# A nanobody against a fungal NADH dehydrogenase-like protein

Let's begin with our starting design, a nanobody that sits across a patch of helix and strand on an NADH dehydrogenase-like protein from Sordariomycetes.

Here is the target: MSGRYAFAKGVKELRFLFCQTSQHSAEARSFLNRAYPIMKKHNPTIPILLREAQGTIPRVYARYAEFGREKMESLEGLTDKQIEETVAKLVKTEGA

And here is the nanobody: EVQLVESGGGLVQAGGSLRLSCVASGIILHSFMNAWYRQPPGNERDWVATIMGSIMFYADSVKGRFTVSRDNAKNTLYLQMNSLEPEDTATYYCWDERHNIWGQGTLVTVSS

Computed backbone of the complex, before any changes:
Amino acid sequence: MSGRYAFAKGVKELRFLFCQTSQHSAEARSFLNRAYPIMKKHNPTIPILLREAQGTIPRVYARYAEFGREKMESLEGLTDKQIEETVAKLVKTEGA
Amino acid sequence: EVQLVESGGGLVQAGGSLRLSCVASGIILHSFMNAWYRQPPGNERDWVATIMGSIMFYADSVKGRFTVSRDNAKNTLYLQMNSLEPEDTATYYCWDERHNIWGQGTLVTVSS
Repeated sequence: MSGRYAFAKGVKELRFLFCQTSQHSAEARSFLNRAYPIMKKHNPTIPILLREAQGTIPRVYARYAEFGREKMESLEGLTDKQIEETVAKLVKTEGA
Repeated sequence: EVQLVESGGGLVQAGGSLRLSCVASGIILHSFMNAWYRQPPGNERDWVATIMGSIMFYADSVKGRFTVSRDNAKNTLYLQMNSLEPEDTATYYCWDERHNIWGQGTLVTVSS
């Protein structure tokens, strides 16, 4: 648990895209409501950007130092806990 | 040209209150994530609060004492700071996520 919110050095930005009202994004909103403050506490200088778009499926992007590489993972159909696991995997990558 | 201007800082005694304002020009704030950060003297900027739509997040150190809000008609972001402590002394900045733009800051000094 504790290491899951400490981002690897190579992580430069985390960006969530989701719908503010749809059922598709309900689990993403649940995760962000509990985890956003924790992630900011452990990573105060790394932007964690939240972008709402009506009707969009939930997604997360990570940007890394090495050549500006990005990775995207769909959060569609995932539970709050599965989203946490997905995000943990993304933020422990030092640039792939 | 996009610009963010903070105001409302000043000297206040511990236990007091201040309301900070951040007026945006060249953008419309209501559709985007906006945040308050603070930089204590000799330290790095720390996150304070974020507002996106009707969703608000707060750092643990300010939760229950500070309230972030937005007035869309005035294109203004606010930070209501109550029960101020000397540890709240800092230059406060507003931040617009979409344009990655910071204001110039407003100094808050809390004396004991």

Numbering runs sequentially along each chain, without an antibody scheme. Every structure and outcome here is computed, and however reasonable it looks, none has been measured.

On the helical side, the binder's framework W47 rests against target Y36, P37 and K40, while binder Y37 hydrogen-bonds to that lysine. In CDR2, T50 hydrogen-bonds to target Y36, and F57 spans target L32, N33, Y36, P37 and L50. On the strand side, CDR1's M33 covers target L49 and L50, CDR2's M52 meets target L50, and CDR3's E97 leans on target L49.

We compare each variant with the parent sequence, meaning the best design so far.

## I55E, Y58E and E97K

We start with I55E, Y58E and E97K, and get a large predicted loss. In the binder's CDR2, I55 only grazes target Q20 and N33, and Y58 grazes target P37, while E97 in CDR3 touches target L49. The variant has no reliable placement. Changing charge at three positions may upset a fairly hydrophobic interface, but we can't single one out.

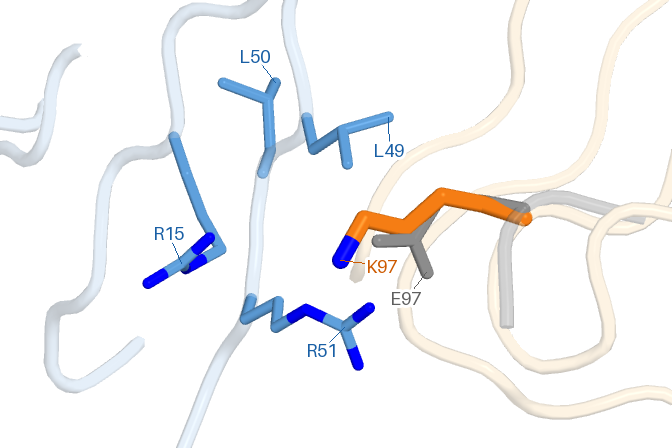
E97K overlaid on the parent pose near target R15, L49, L50 and R51, with the old side chain gray, the new one orange and target residues blue. Throughout, dashed lines are the polar contacts of just the one model drawn; the text follows the consensus of the predictions, so the two can differ.

## W95M and E97K

Pairing W95M with E97K, both in CDR3, is predicted to weaken binding greatly. Binder W95 has no consistent contact with the target, though it may support its own loop, and again the model can't place the variant. E97K, beside target L49, is common to both losses, which makes it a suspect without isolating it.

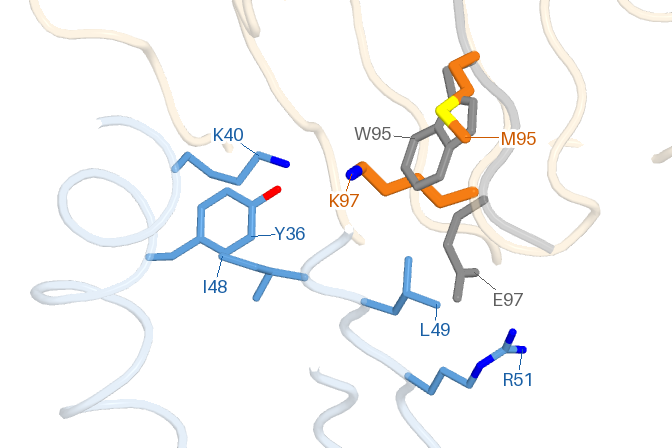
E97K and W95M overlaid on the parent pose, with target Y36, K40, I48, L49 and R51.

## I55M

Now take I55M alone, which gives a predicted gain. Where the isoleucine only brushes target Q20 and N33, methionine settles against target F18. Its longer, unbranched side chain probably reaches an aromatic surface that isoleucine cannot. We carry M55 forward in the parent sequence.

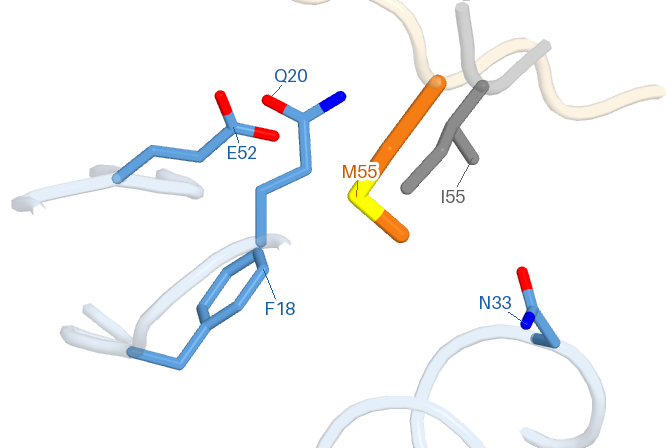
I55M beside target F18, Q20, N33 and E52.

## T50S, S54N and F57P

With T50S, S54N and F57P, all in CDR2, the nanobody is far less likely to bind, by the model. In the parent, T50 and F57 both engage target Y36, while S54 lies lightly against target Q20. There is no dependable new structure, but losing an aromatic ring and constraining the backbone with proline could both be costly.

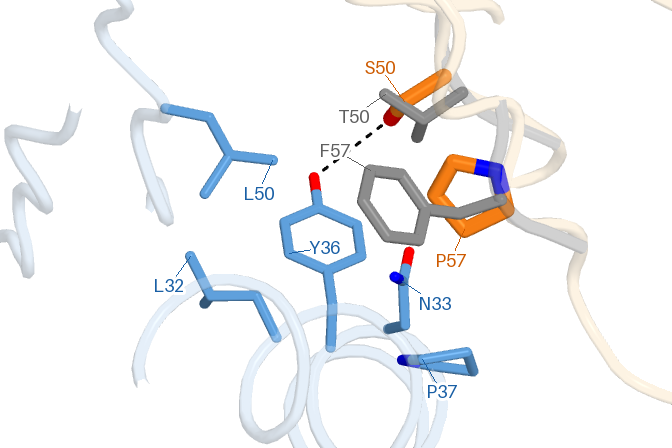
F57P and T50S with target L32, N33, Y36, P37 and L50.

## M52F and N100R

Next come M52F and N100R, which are predicted to strengthen binding greatly. Binder M52 touches only target L50, whereas phenylalanine spreads across target F18, Q20, L50, R51 and E52. Nearby, binder S54 gains a backbone hydrogen bond to target Q20, and binder M55 reaches target R29.

In CDR3, N100 has no regular partner, and its replacement sits near the like charge of target R63. So the ring seems the likelier contributor, although the substitutions arrive together. Both join the parent sequence.

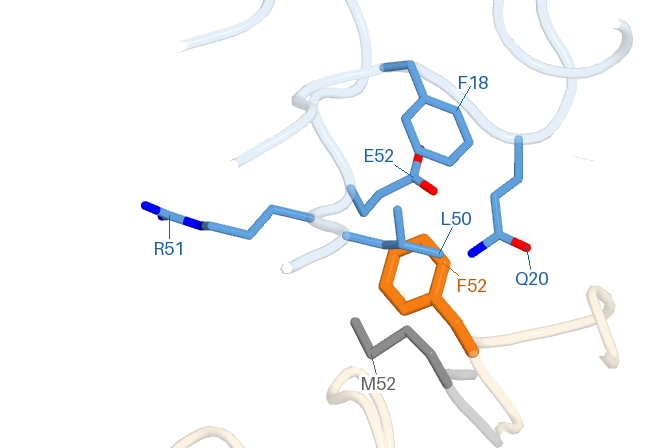
M52F among target F18, Q20, L50, R51 and E52.

## M33W, T50E and R100N

The combination of M33W, T50E and R100N is predicted to destabilize the complex severely. Binder M33 and T50 both sit against target Y36, where a bulky indole and a carboxylate may be hard to accommodate. Removing the arginine near target R63 doesn't make up for whatever goes amiss, and no trustworthy pose emerges.

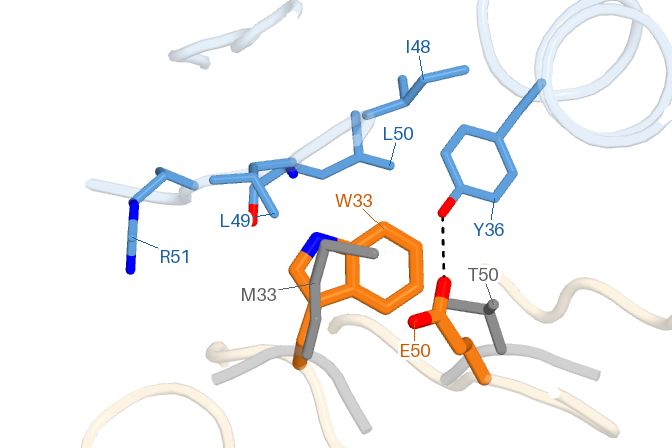
M33W and T50E next to target Y36, I48, L49, L50 and R51.

## T50I, Y58W and E97Q

For T50I, Y58W and E97Q, we see a large predicted loss. Isoleucine still touches target Y36 but lacks threonine's hydrogen-bonding hydroxyl. Binder W58, like the tyrosine, merely skims target P37, while binder Q97 keeps target L49 and adds a bond to the target's L50 backbone.

Elsewhere, hydrogen bonds from binder Y37 to target K40 and binder S54 to target Q20 disappear. The lost bonds may outweigh the additions, which even include a salt bridge from binder D60 to target K41.

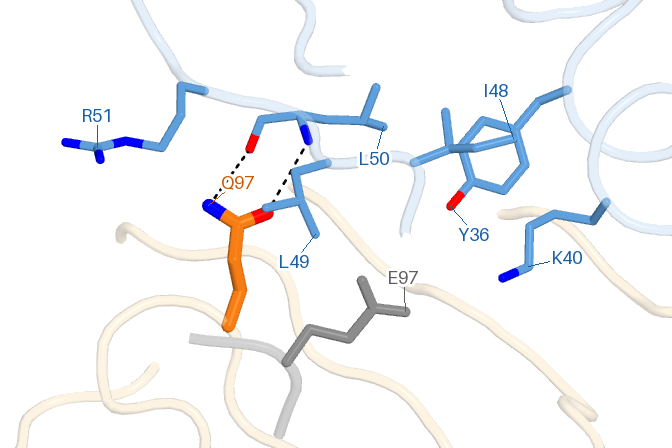
E97Q with target Y36, K40, I48, L49, L50 and R51.

## T50W, F52W and F57L

Here T50W, F52W and F57L make binding much less likely, by the model. The original residues cover target Y36 and the strand surface around target L50. Two tryptophans may simply overfill that space, though the variant's position is too uncertain to show it.

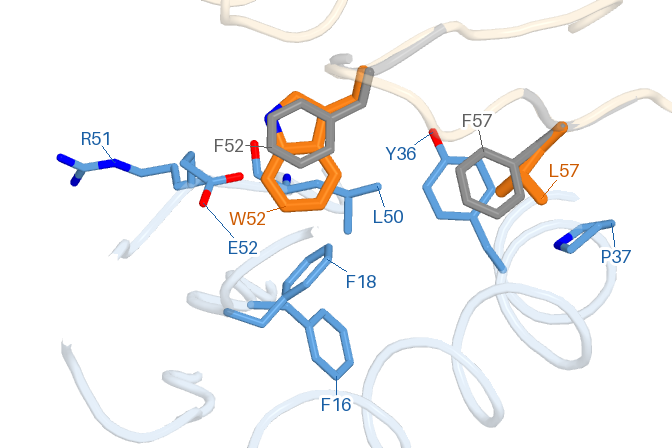
F52W and F57L overlaid on the parent pose, near target F18, Y36, P37, L50 and E52.

## F52L

What about F52L by itself? It is predicted to weaken binding sharply. Leucine keeps target F18 and L50 but gives up Q20, R51 and E52, and binder S54 loses its backbone bond to target Q20. This isolated substitution suggests that hydrophobicity alone is insufficient, and that the ring's broad reach matters.

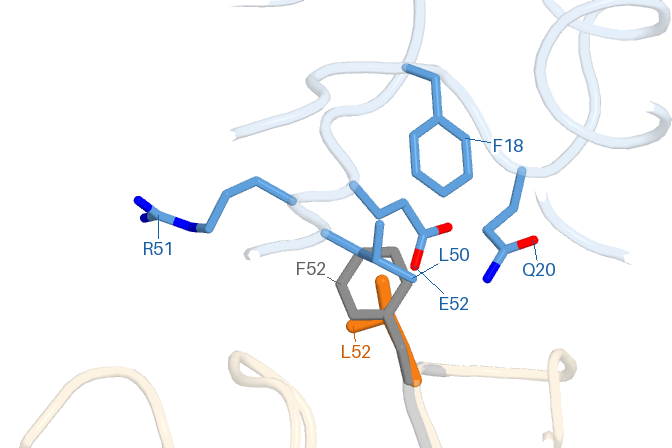
F52L against target F18, Q20, L50, R51 and E52.

## M33F, T50V and F57Q

Together, M33F, T50V and F57Q bring a large predicted loss. All three binder positions border target Y36 in the parent, and the variant finds no convincing placement. Valine removes a hydroxyl, glutamine replaces a hydrophobic ring, and phenylalanine adds rigid bulk. Any of these could contribute.

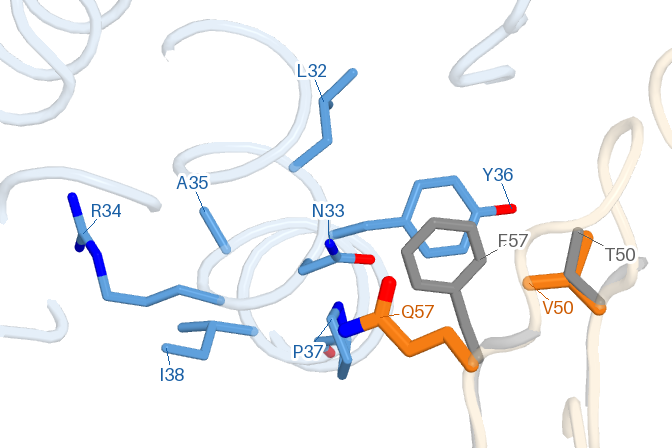
F57Q and T50V overlaid on the parent pose, along target L32, N33, Y36 and P37.

## F52T, F57L and E97D

Now consider F52T, F57L and E97D, which leave predicted binding about unchanged. Threonine retains only target L50 from the ring's packing, but it hydrogen-bonds to target E52, and binder G53 and S54 add backbone bonds to that glutamate. Binder L57 lies against target N33 and Y36, leaving P37 and L50, while binder D97 stays on target L49.

The new polar network may offset the lost packing and the lost bonds to target Q20. We keep the parent sequence.

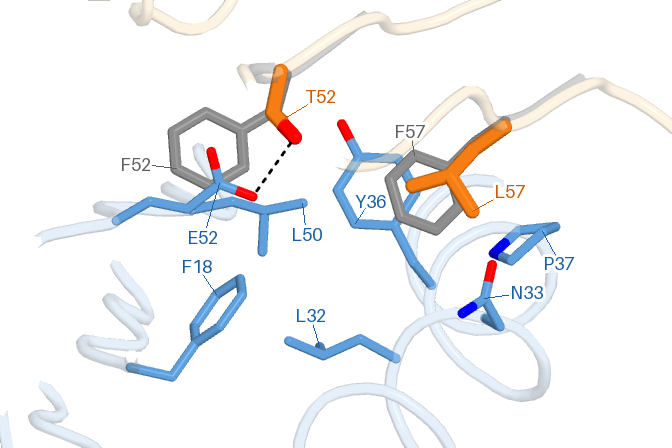
F57L and F52T with target F18, N33, Y36, L50 and E52.

## R98D

The single substitution R98D, in CDR3, produces neither a clear predicted gain nor a loss. The arginine has no lasting contact, while aspartate forms a salt bridge with target R51. An exposed ion pair may earn little more than it costs to displace water. The parent keeps R98.

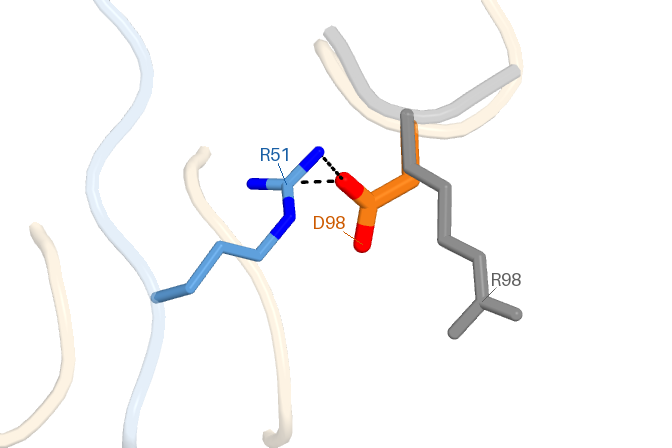
R98D and target R51.

## F57H and Y58K

Introducing F57H and Y58K is predicted to destabilize the complex substantially. Histidine keeps target Y36 and P37 and meets N33, but lets go of target L50. Lysine, like the tyrosine, hardly reaches target P37. Binder S54 also loses a bond to target Q20. A more polar ring may suit this patch poorly, though the added charge could matter too.

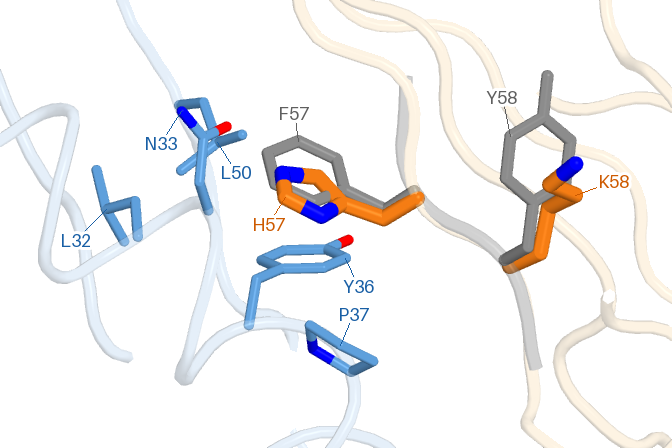
F57H and Y58K near target L32, N33, Y36, P37 and L50.

## F52V

With F52V, the nanobody is less likely to bind, by the model. Of the phenylalanine's partners, valine holds only target L50, so reduced coverage is a reasonable explanation. Notice, though, that valine costs less than leucine despite touching less of the target. The contacts don't explain that order.

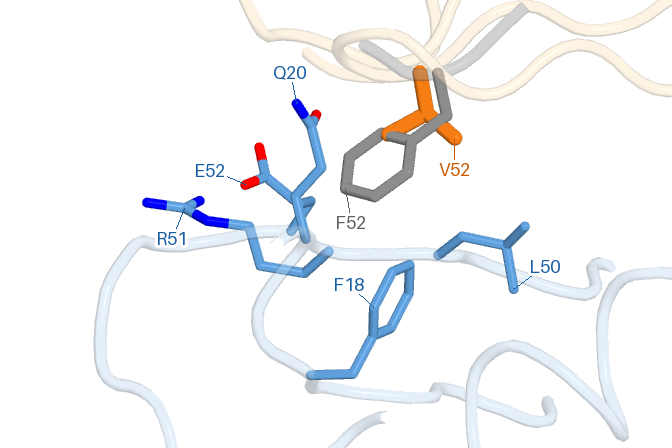
F52V facing target F18, Q20, L50, R51 and E52.

## T50M, F52N and F57G

Combining T50M, F52N and F57G is predicted to weaken binding drastically. This removes the hydroxyl that bonds to target Y36 and both CDR2 rings that meet target L50. Perhaps too little remains to anchor the loop, although we have no credible pose to inspect.

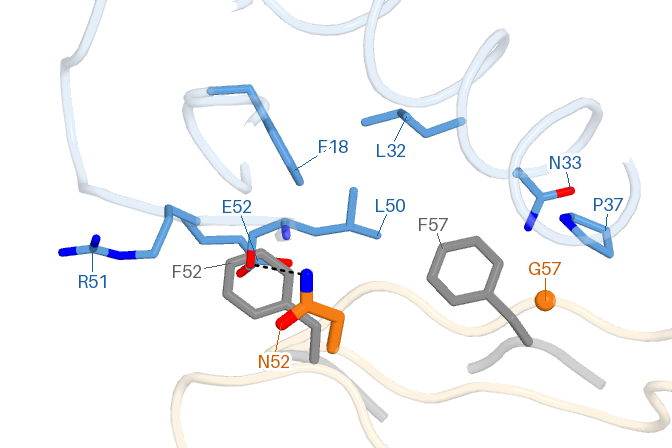
F52N and F57G with target F18, N33, P37, L50 and E52.

## F32D, M33Q and R100E

After F32D, M33Q and R100E, the nanobody is about as likely to bind as before, by the model. Glutamine preserves methionine's packing against target L49 and L50, and hydrogen-bonds to target Y36 and the backbone of I48 and L50. Binder position 32 stays uninvolved, binder E100 no longer confronts target R63, and binder E97 gains a salt bridge with target K40.

These contacts look attractive and don't account for the flat result. The parent sequence stands.

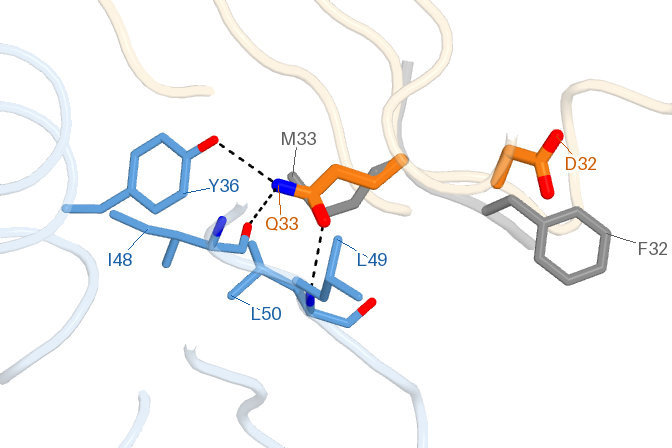
M33Q and F32D beside target Y36, I48, L49 and L50.

## G53P and F57N

The pair G53P and F57N gives a large predicted loss. Binder G53 scarcely contacts target Q20, but proline could distort the CDR2 turn. Asparagine, meanwhile, removes the ring covering target Y36, P37 and L50. With the variant's placement unresolved, either explanation remains open.

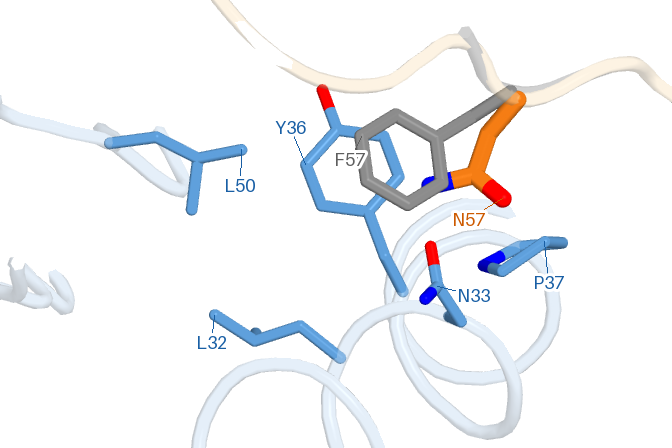
F57N overlaid on the parent pose, with target L32, N33, Y36, P37 and L50.

## F32L, M33Q and S54G

Taken together, F32L, M33Q and S54G are predicted to stabilize the complex. Glutamine again adds hydrogen bonds to target Y36 and the I48 and L50 backbone while retaining the strand packing. Glycine gives up serine's side-chain bond to target Q20 but keeps the backbone one. Neither residue at binder position 32 makes persistent contact.

Since M33Q also appears in a neutral variant, its companions seem to matter, perhaps through loop shape. All three substitutions enter the parent sequence.

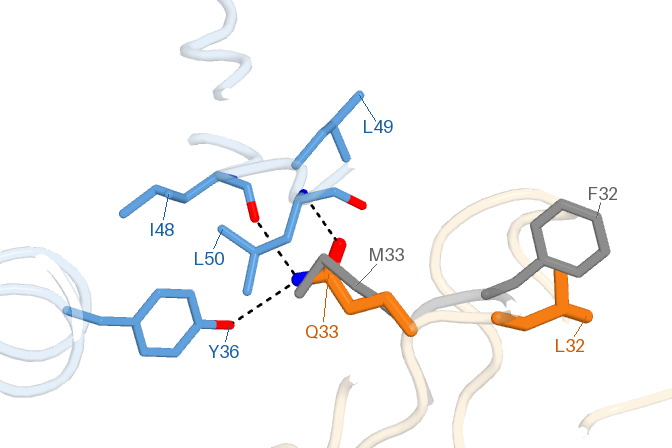
M33Q and F32L beside target Y36, I48, L49 and L50.

## F52H and F57T

With F52H and F57T, binding is predicted to weaken markedly. Histidine bonds to the target's L50 backbone but abandons target F18 and Q20. Threonine keeps target Y36 and P37 while losing N33 and L50, and binder G54 loses its bond to target Q20. New polar contacts from binder Y37 and E97 apparently can't replace that coverage, so neither substitution is kept.

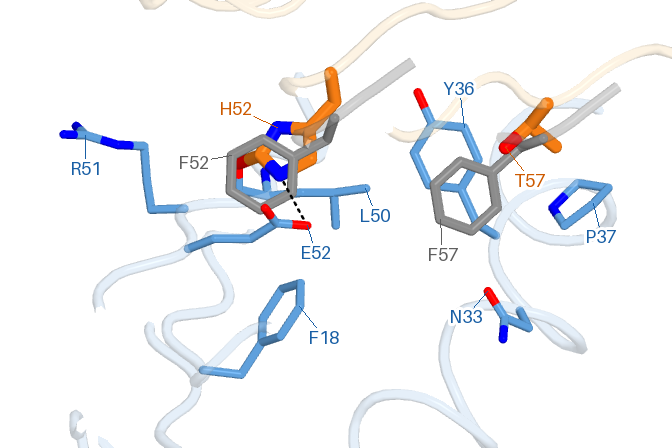
F52H and F57T with target F18, N33, Y36, P37, L50 and E52.

## The design with F32L, M33Q, M52F, S54G, I55M and N100R

Our best design carries these six substitutions, and shows a large predicted gain over the start, with a confidently modelled interface.

Here is its sequence: EVQLVESGGGLVQAGGSLRLSCVASGIILHSLQNAWYRQPPGNERDWVATIFGGMMFYADSVKGRFTVSRDNAKNTLYLQMNSLEPEDTATYYCWDERHRIWGQGTLVTVSS

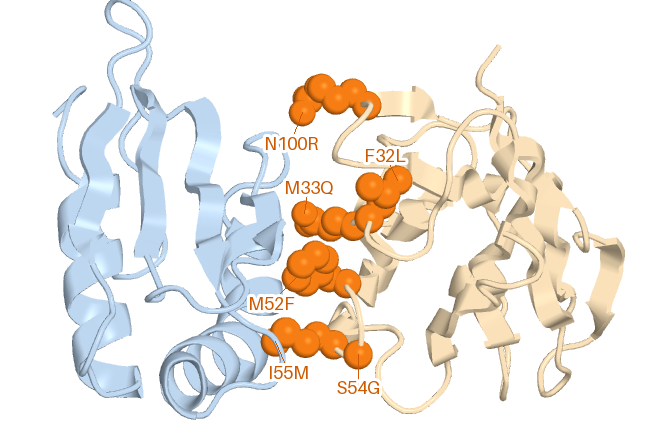
The whole final complex, with the target pale blue, the binder pale orange and side chains that differ from the start as orange spheres.

So what does this target want? On its strands, the predictions favor phenylalanine at binder position 52, covering target F18, Q20 and L50 through E52, with methionine at binder 55 also reaching target F18. Leucine and valine fall short at 52, although threonine with new hydrogen bonds breaks even in one combination. At binder 33, they favor glutamine bonding to the target's strand backbone, at least alongside binder L32 and G54.

Around target Y36, the predictions favor keeping the binder's small, hydrogen-bonding T50 and a hydrophobic residue at 57, where phenylalanine is retained and leucine is tolerated once. Both positions change only in combinations, so that advice is less certain. Binder Y37 and W47 contribute contacts here but go untested.

Finally, the predictions argue against crowding these central positions, putting polar residues at binder 57, or introducing proline into CDR2, and they cast suspicion on lysine at binder 97. An added salt bridge at the edge brings no clear predicted gain. What they favor is broad hydrophobic coverage, with hydrogen bonds fitted closely around it.